Minibinder design review: a Gemmatimonadota outer membrane protein

The starting design is a 71-residue, three-helix minibinder against an outer membrane protein beta-barrel domain-containing protein from Gemmatimonadota. All structures and outcomes here are computed predictions, not laboratory measurements.

Target: MIQSISRGAVAAALVASAASMQANAQAVTLAGGARMYGGDDGESALMVAVRTEFPVGTSALVEFASSVSDVPEPTRSAVRSVFEAQVQLPIPLGEVLTPYFGAGAGIGNVNRVSTSDDGGWKGVLSASAGVRVAVAEQLGVVVDARVRGIGTEFRGSHTDLTVGLRYQLNRPDRPRFRGAPR

Starting design: QSEREIAREIIESLIDVAEEMLETLKEAKNEFNGPEFDFLIEVLEDMLEELREPKENGDFPYLLRFFDYLQ

Here is the predicted structure of the unmutated complex.
């Protein structure tokens, strides 16, 4: 069941999916993992993300990412949804292994949980590091860590640790023997 | 255990995860019925096709190359 996903999360996934269909996206990643909010309380939440990649020149890419977490407790303000763009630099080490690093900016929705908190949409800055491991011609596994600062003071940092499946949409001229999207 | 057996177990786990994601997206499509879900469902079905072929053939060139890289 998708009981941990709110209407906002579904709308975010729809917008990210539409964006990936409208451009010369080279890959789509579907990922899940933990959003860790820090502090001694050890609060974390399950989260999901959809990410799309667009090439920039020969060496870099822009990634648009939409992510949403289940907010585990109504006891503190926490980022639920994030929309961001990152510039990423993949460093291929042959055909199989590609570490990458990225940085970017976006907006995040902070869940309002107390009378003194002013929730809503806030700016975010992010940095990421990850590795992509090819498991088939068009398919890889991605392990990604992202840290984000939120708000004008960037004090509400959190970390996402995710594992995802990355599917290449734009492949070289090779025999098509699968039902790939057009 | 051999490296091929480990590779097969990894592929089988990825298939299980992708099938769960696919079921989740089909349930979401029934509730919201948008073409965006059709796209993601098709992507997941293509992912599964890519995973099932190595499982059937017992040939894991990418994962075995990855294991060699780690050594």
């Amino acid at each position: 069941m998708i009981q941990s996903i709110s209407r906002g999360a579904v709308a975010a996934a729809l917008v990210a999916s539409a964006a990936s269909m409208q451009a010369n996206a080279q890959a789509v990643t579907l990922a899940g993992g933990a959003r860790m909010y820090g502090g001694d309380d050890g609060e974390s939440a399950l989260m999901v993300a959809v990410r799309t990649e667009f090439p920039v020149g020969t060496s870099a890419l822009v990634e648009f990412a939409s992510s949403v977490s289940d907010v585990p407790e109504p006891t503190r303000s926490a980022v639920r949804s994030v929309f961001e763009a990152q510039v990423q630099l993949p460093i291929p080490l042959g055909e199989v292994l590609t570490p990458y690093f990225g940085a970017g900016a976006g907006i995040g929705n902070v869940n309002r949980v107390s009378t003194s908190d002013d929730g809503g949409w806030k700016g975010v800055l992010s940095a990421s590091a990850g590795v992509r491991v090819a498991v088939a011609e068009q398919l890889g596994v991605v392990v990604d860590a992202r840290v984000r600062g939120i708000g004008t003071e960037f004090r509400g940092s959190h970390t996402d640790l995710t594992v995802g499946l990355r599917y290449q949409l734009n492949r070289p001229d090779r025999p098509r023997f699968r039902g790939a999207p057009r | 255990q051999s490296e091929r057996e480990i590779a097969r177990e990894i592929i089988e786990s990825l298939i299980d995860v992708a099938e769960e994601m696919l079921e989740t997206l089909k349930e979401a499509k029934n509730e919201f019925n948008g073409p965006e879900f059709d796209f993601l469902i098709e992507v997941l079905e293509d992912m599964l096709e890519e995973l099932r072929e190595p499982k059937e053939n017992g040939d894991f060139p990418y994962l075995l190359r990855f294991f060699d890289y780690l050594q």

Binder helix 2 runs along the interface, from the target's N-terminal helix (V10, L14, M21) across hydrophobic strand residues (L30, L139, L165, Y167). Helix 1 lies alongside, reaching target V10, L30 and V141, while helix 3 covers target V96, L97 and V133 to E137. The contacts are mostly nonpolar, with salt bridges from binder E53 to target R178 and binder R65 to target E95. Each mutant is made from and compared with the working design, the best so far.

1. The first mutant has E to K at position 50 and L to Q at position 51, in helix 2, where E50 touches target A136 and L51 touches target L139. Checked in silico, it looks like a large downgrade and is dropped. No reliable pose emerges. A polar amide may suit the target leucine poorly, but the charge reversal could also be responsible.

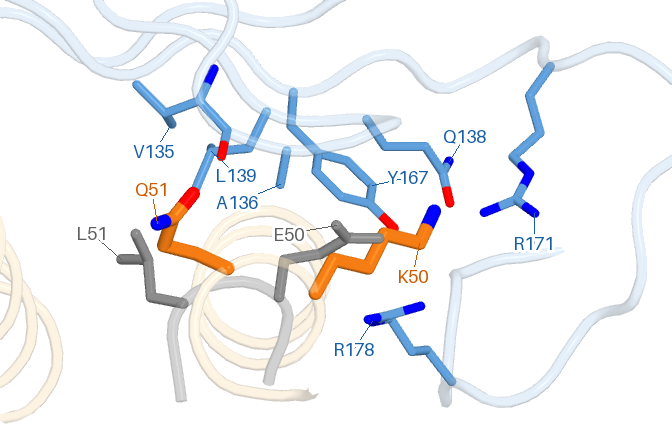
E to K at 50 and L to Q at 51, overlaid on the earlier pose near target A136 and L139, with old side chains gray, new ones orange and target residues blue. The close-ups each come from a single predicted structure, whose polar contacts are dashed; the text counts only contacts that most of the models share.

2. V to I at position 43 and D to N at position 46 alter helix 2 residues that both lie against target Y167. The pair improves predicted affinity and enters the working design. Both keep that contact, and binder M47 gains target L30. Extra nonpolar bulk and less charge plausibly suit this hydrophobic patch, though neither mutation is isolated.

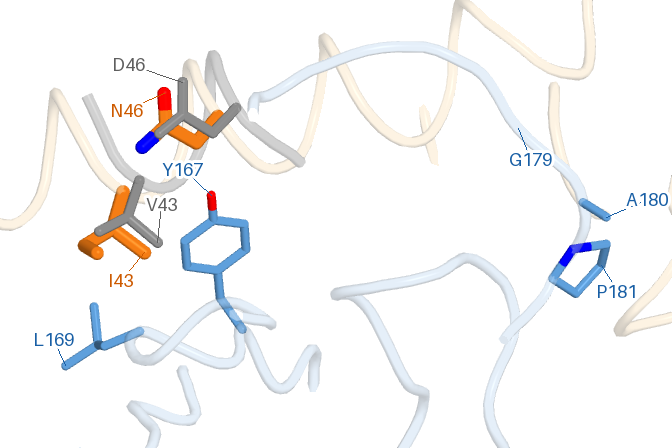
V to I at 43 and D to N at 46, near target Y167 and L169.

3. E to Q at position 36 changes a helix 2 residue that grazes target L14, V15 and A18. Modelled binding is stronger than the working design's, and the mutation is kept. Q36 settles against target L14 and S17. In this background, a neutral amide may sit more easily than a carboxylate beside the largely nonpolar target helix.

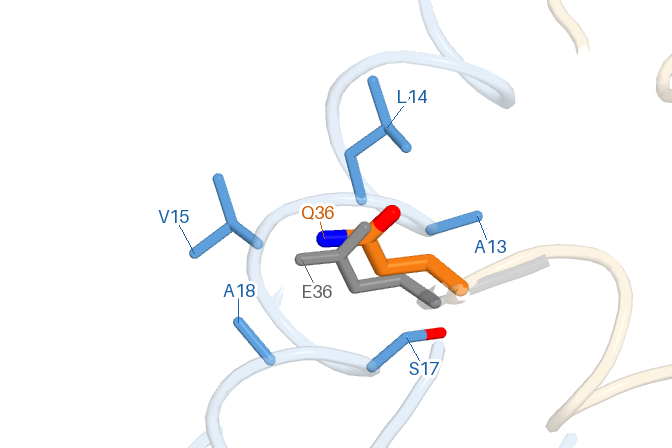
E to Q at 36, beside target L14, S17 and A18.

4. This mutant pairs I to F at position 11, in helix 1, with F to Q at position 39, in helix 2. I11 just reaches target V135, while F39 rests on target S20, M21 and V28. It is predicted to perform far worse than the working design and is set aside. Its placement is uncertain, so contacts offer no explanation; losing the aromatic cover over target M21 is one possibility.

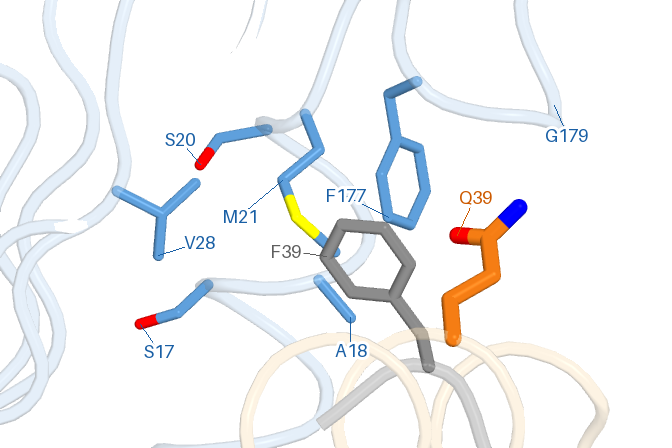
F to Q at 39, with target S20, M21 and V28.

5. The mutations are F to Y at position 37, in helix 2, and R to I at position 65, in helix 3. F37 contacts target V10 and L14; R65 pairs with target E95 and touches V96. The computed effect on binding is strongly detrimental, and neither is kept. Y37 only skims target V10, and I65 retains V96 without the salt bridge. The added hydroxyl may disturb a nonpolar fit, although this mutant cannot separate the two losses.

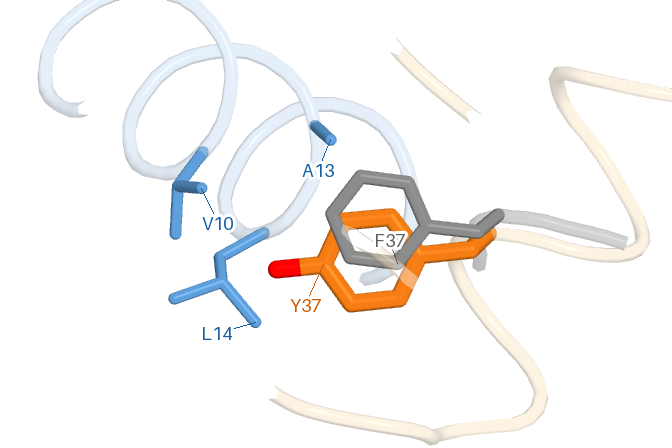
F to Y at 37, near target V10, A13 and L14.

6. T to Y at position 24, in helix 1, comes with L to Y at position 40, in helix 2. T24 has no stable target contact, and L40 touches target A13. Predicted affinity stands above the working design's, so both carry forward. Y24 meets target I2, R7 and V10 and hydrogen-bonds to the I5 backbone. Y40 spans target L14, L30 and V50 and hydrogen-bonds to S17. Binder E27 and F32 gain target R7, while binder M47 loses L30. The larger rings probably fill space left open before, but the credit cannot be divided.

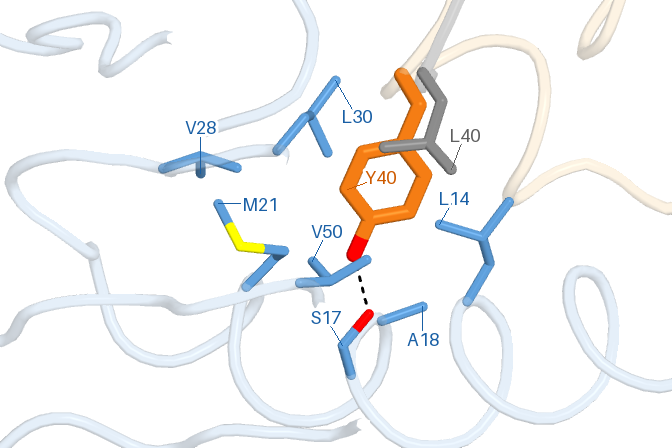
L to Y at 40, among target L14, S17, L30 and V50.

7. This mutant spans all three helices: A to L at position 28, E to I at position 50, P to H at position 54 and Y to M at position 69. A28 brushes target R7, and P54 has no lasting contact. E50 hydrogen-bonds to the target backbone at E137 and Q138 and pairs with R174; Y69 touches target L97 and bonds to the L93 backbone. In silico it looks like an upgrade, and it becomes the working design. L28 lies against target R7 and M69 keeps L97, while I50 and H54 lightly touch the target around A136. Binder Y40 trades its bond to target S17 for backbone bonds at L14 and A18, and binder Y24 loses I5 and R7. Better packing or removal of a helical proline may outweigh the lost polar contacts.

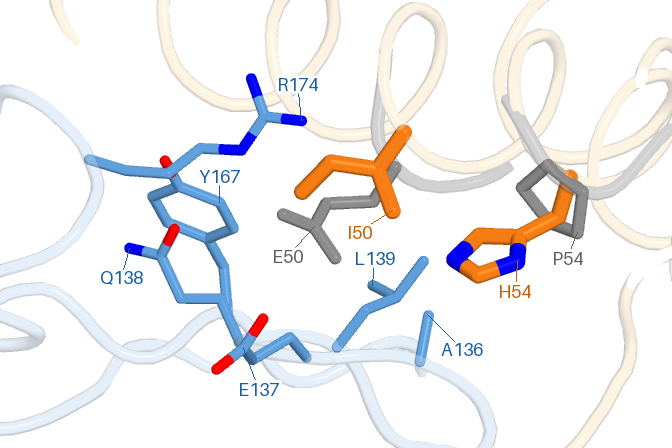
E to I at 50 and P to H at 54, near target A136 to L139 and R174.

8. E to D at position 27 shortens a helix 1 partner of target R7, and M to I at position 47 changes a helix 2 residue lying on target L139, L165 and Y167. The pair greatly weakens predicted affinity and is discarded. D27 loses the salt bridge. I47 keeps the same neighbors, but binder Y40 loses target M21 and binder L63 loses target V135. A beta-branched side chain replacing flexible methionine may shift the surrounding packing.

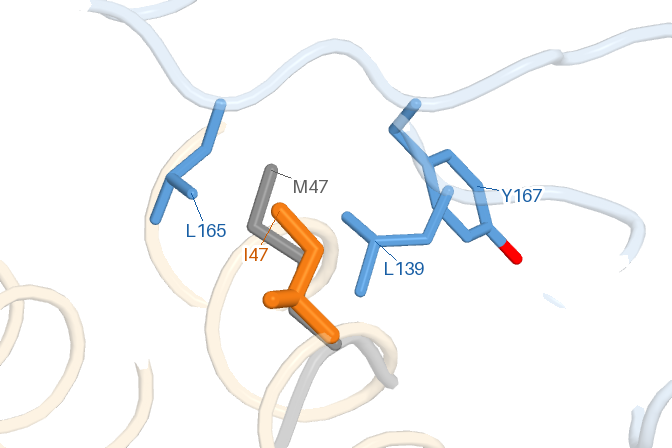
M to I at 47, against target L139, L165 and Y167.

9. Helix 1 receives E to K at position 31 and F to L at position 32; helix 2 receives F to W at position 39 and E to A at position 42. E31 pairs with target R7, F32 covers target R7, G8 and A11, F39 touches target M21, and E42 has no regular partner. Modelled binding is far weaker than that of the working design, which stays. The binder adopts a different pose, with K31 at target D70, L32 at target R80 and W39 near target V15, V50 and S66. Disrupted contacts with the target helix may explain the move, but no single mutation can be blamed.

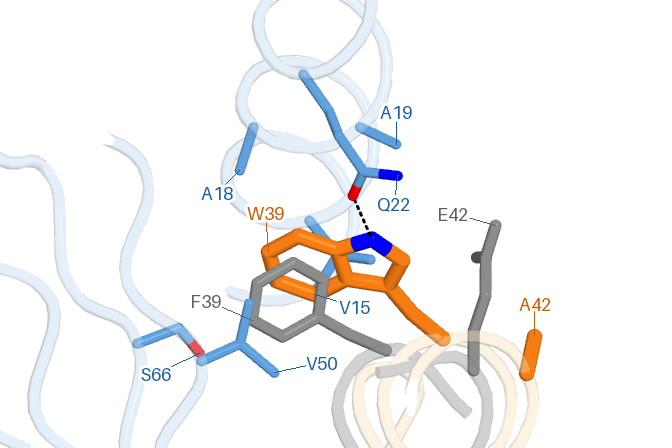
F to W at 39 and E to A at 42, with the old binder overlaid on the new pose near target V15, Q22 and V50.

10. E to D at position 27 now accompanies K to Y at position 29, both in helix 1. E27 forms a salt bridge with target R7, and K29 makes no consistent contact. The mutant is predicted to perform on par with the working design and is not adopted. D27 meets target R7 through a backbone hydrogen bond, and Y29 finds no partner. This salt bridge appears dispensable, making position 47 the likelier problem in mutant 8.

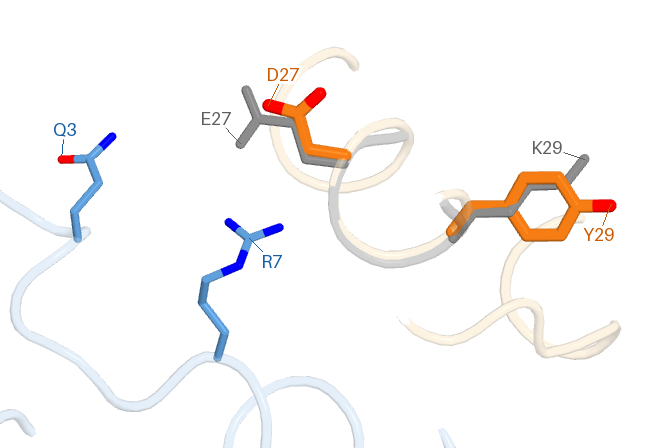
E to D at 27 and K to Y at 29, with target Q3 and R7.

11. Y to T at position 24 and Q to E at position 36 restore two starting residues. Y24 currently touches target I2 and V10, and Q36 touches target V15 and A18. The computed effect is neutral, and the working design is unchanged. T24 loses its contacts, while E36 keeps those of the glutamine. Neither earlier mutation seems essential in this background, which suggests, without proving, that Y40 matters more in mutant 6.

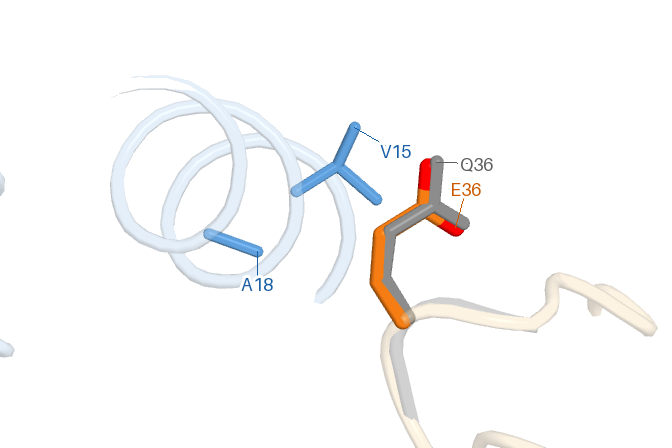
Q to E at 36, beside target V15 and A18.

12. This mutant combines N to G at position 33, I to E at position 50, R to E at position 65 and F to L at position 66. Loop residue N33 has no settled contact, and I50 skims target A136 to L139 and Y167. In helix 3, R65 pairs with target E95, and F66 covers target V96 and V133. Expected affinity stands level with the working design's, and nothing carries forward. E50 regains its backbone hydrogen bonds but sits near the like charge of target E137. E65 loses the salt bridge, and L66 preserves the nonpolar contacts. Gains and losses may cancel, or each may be small.

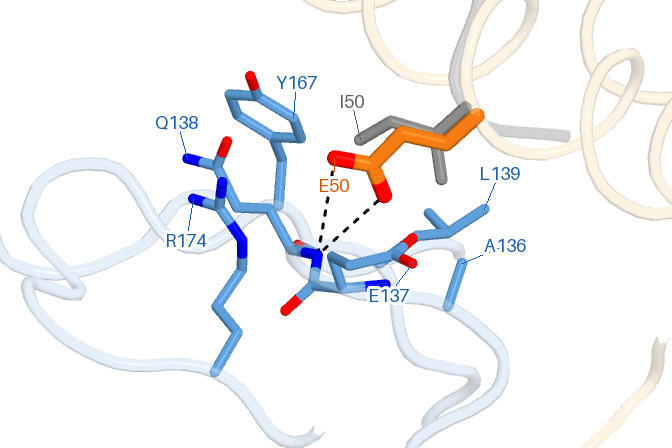
I to E at 50, near target A136, E137 and Q138.

13. I to F at position 11 is made alone, where I11 now has no persistent target contact. Checked in silico, it looks like a wash and is not retained. F11 reaches target V135 without evident benefit. That points toward position 39 as the trouble in mutant 4, although the background has since changed.

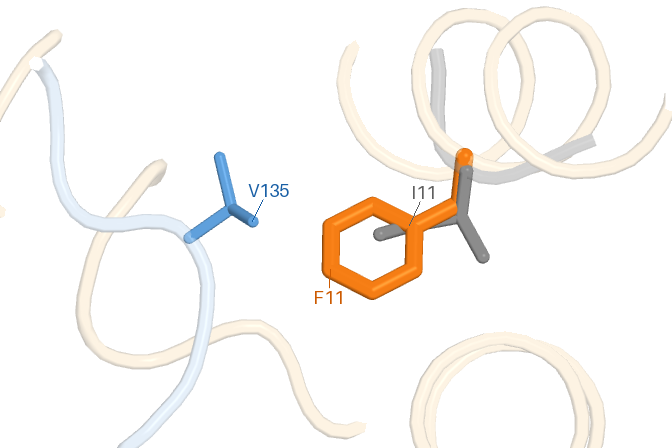
I to F at 11, beside target V135.

14. R to E at position 65, also alone, reverses the charge of a residue that pairs with target E95 and touches V96. It leaves predicted affinity as is, and R65 stays. E65 keeps only the contact with target V96. The salt bridge therefore seems to add little, so the tyrosine at position 37 is the likelier cause in mutant 5.

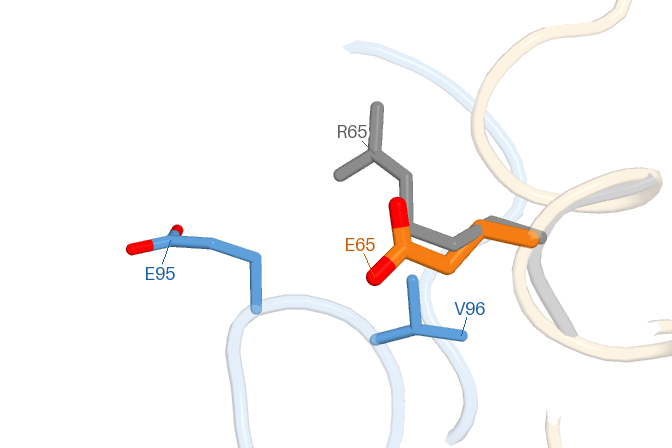
R to E at 65, with target E95 and V96.

15. E to L at position 49, in helix 2, comes with F to H at position 66. E49 has no stable partner, and F66 rests on target V96 and V133. Modelled binding is weaker than the working design's, and both are dropped. L49 remains unengaged, while H66 touches target V96 and L97 but loses V133. Since leucine is tolerated there in mutant 12, histidine's polarity is the probable cost.

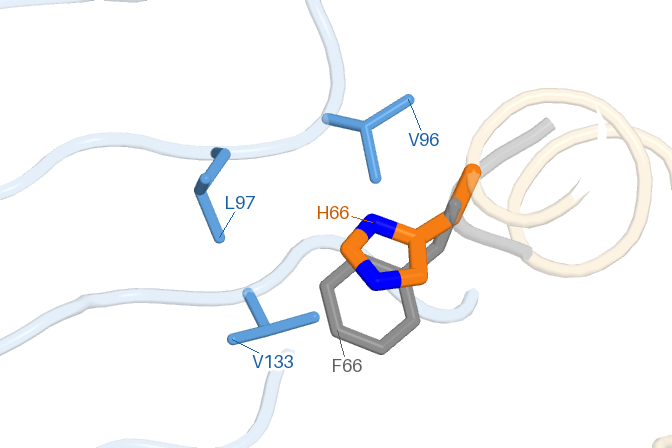
F to H at 66, among target V96, L97 and V133.

16. Helix 1 takes L to M at position 14 and Y to R at position 24; helix 3 takes R to P at position 65 and F to L at position 66. The old residues contact, respectively, target V141; I2 and V10; E95 and V96; and V96 and V133. The mutant is predicted to perform worse than the working design and is not kept. M14 adds target V135, L139 and L165, and L66 touches target V96 and L97, but R24 and P65 disengage. Other replacements at 24 and 65 are tolerated, so proline distorting helix 3 is a reasonable, unproven explanation.

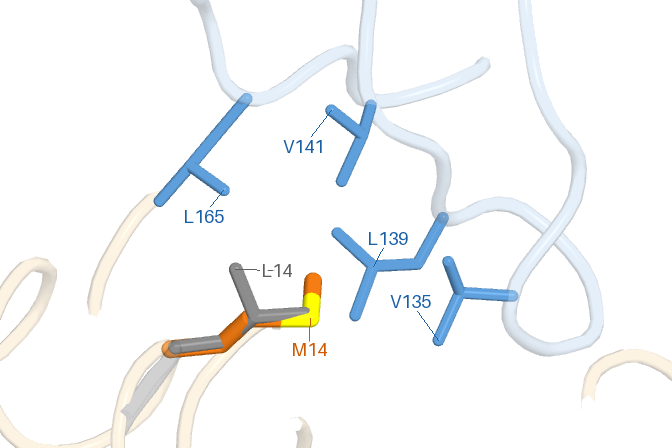
L to M at 14, near target V135, L139, V141 and L165.

The best design overall is mutant 7, which includes the mutations of mutants 2, 3 and 6. It is predicted to bind far better than the start, with a confidently modelled interface.

Final design: QSEREIAREIIESLIDVAEEMLEYLKELKNEFNGPQFDFYIEILENMLEILREHKENGDFPYLLRFFDMLQ

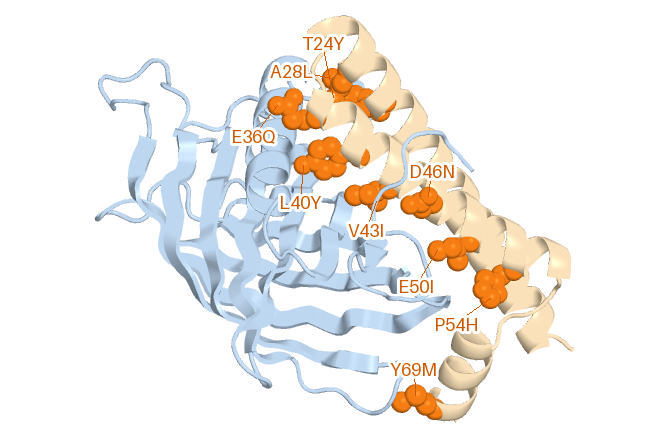
The final complex, with the target pale blue, the binder pale orange and side chains that differ from the start as orange spheres.

The predictions favor a broad hydrophobic face centered on binder helix 2. Aromatic F37, F39 and Y40 cover the target's N-terminal helix, helped by F32 of helix 1, and Y40 also bonds to that helix's backbone and reaches the strands. Binder I43, neutral N46, flexible M47 and nonpolar L51 suit the patch around target L139 and Y167. On helix 3, Y62 covers target A134 to E137, and position 66 favors a hydrophobe such as phenylalanine or leucine. The salt bridges from binder positions 27 and 65 look optional, as does the ring at 24.

The predictions disfavor added polarity at binder positions 37, 39, 51 and 66, beta-branching at 47, proline at 65, and changing 31, 32 and 39 together. These cautions are inferred from mutants carrying several mutations, so each remains provisional.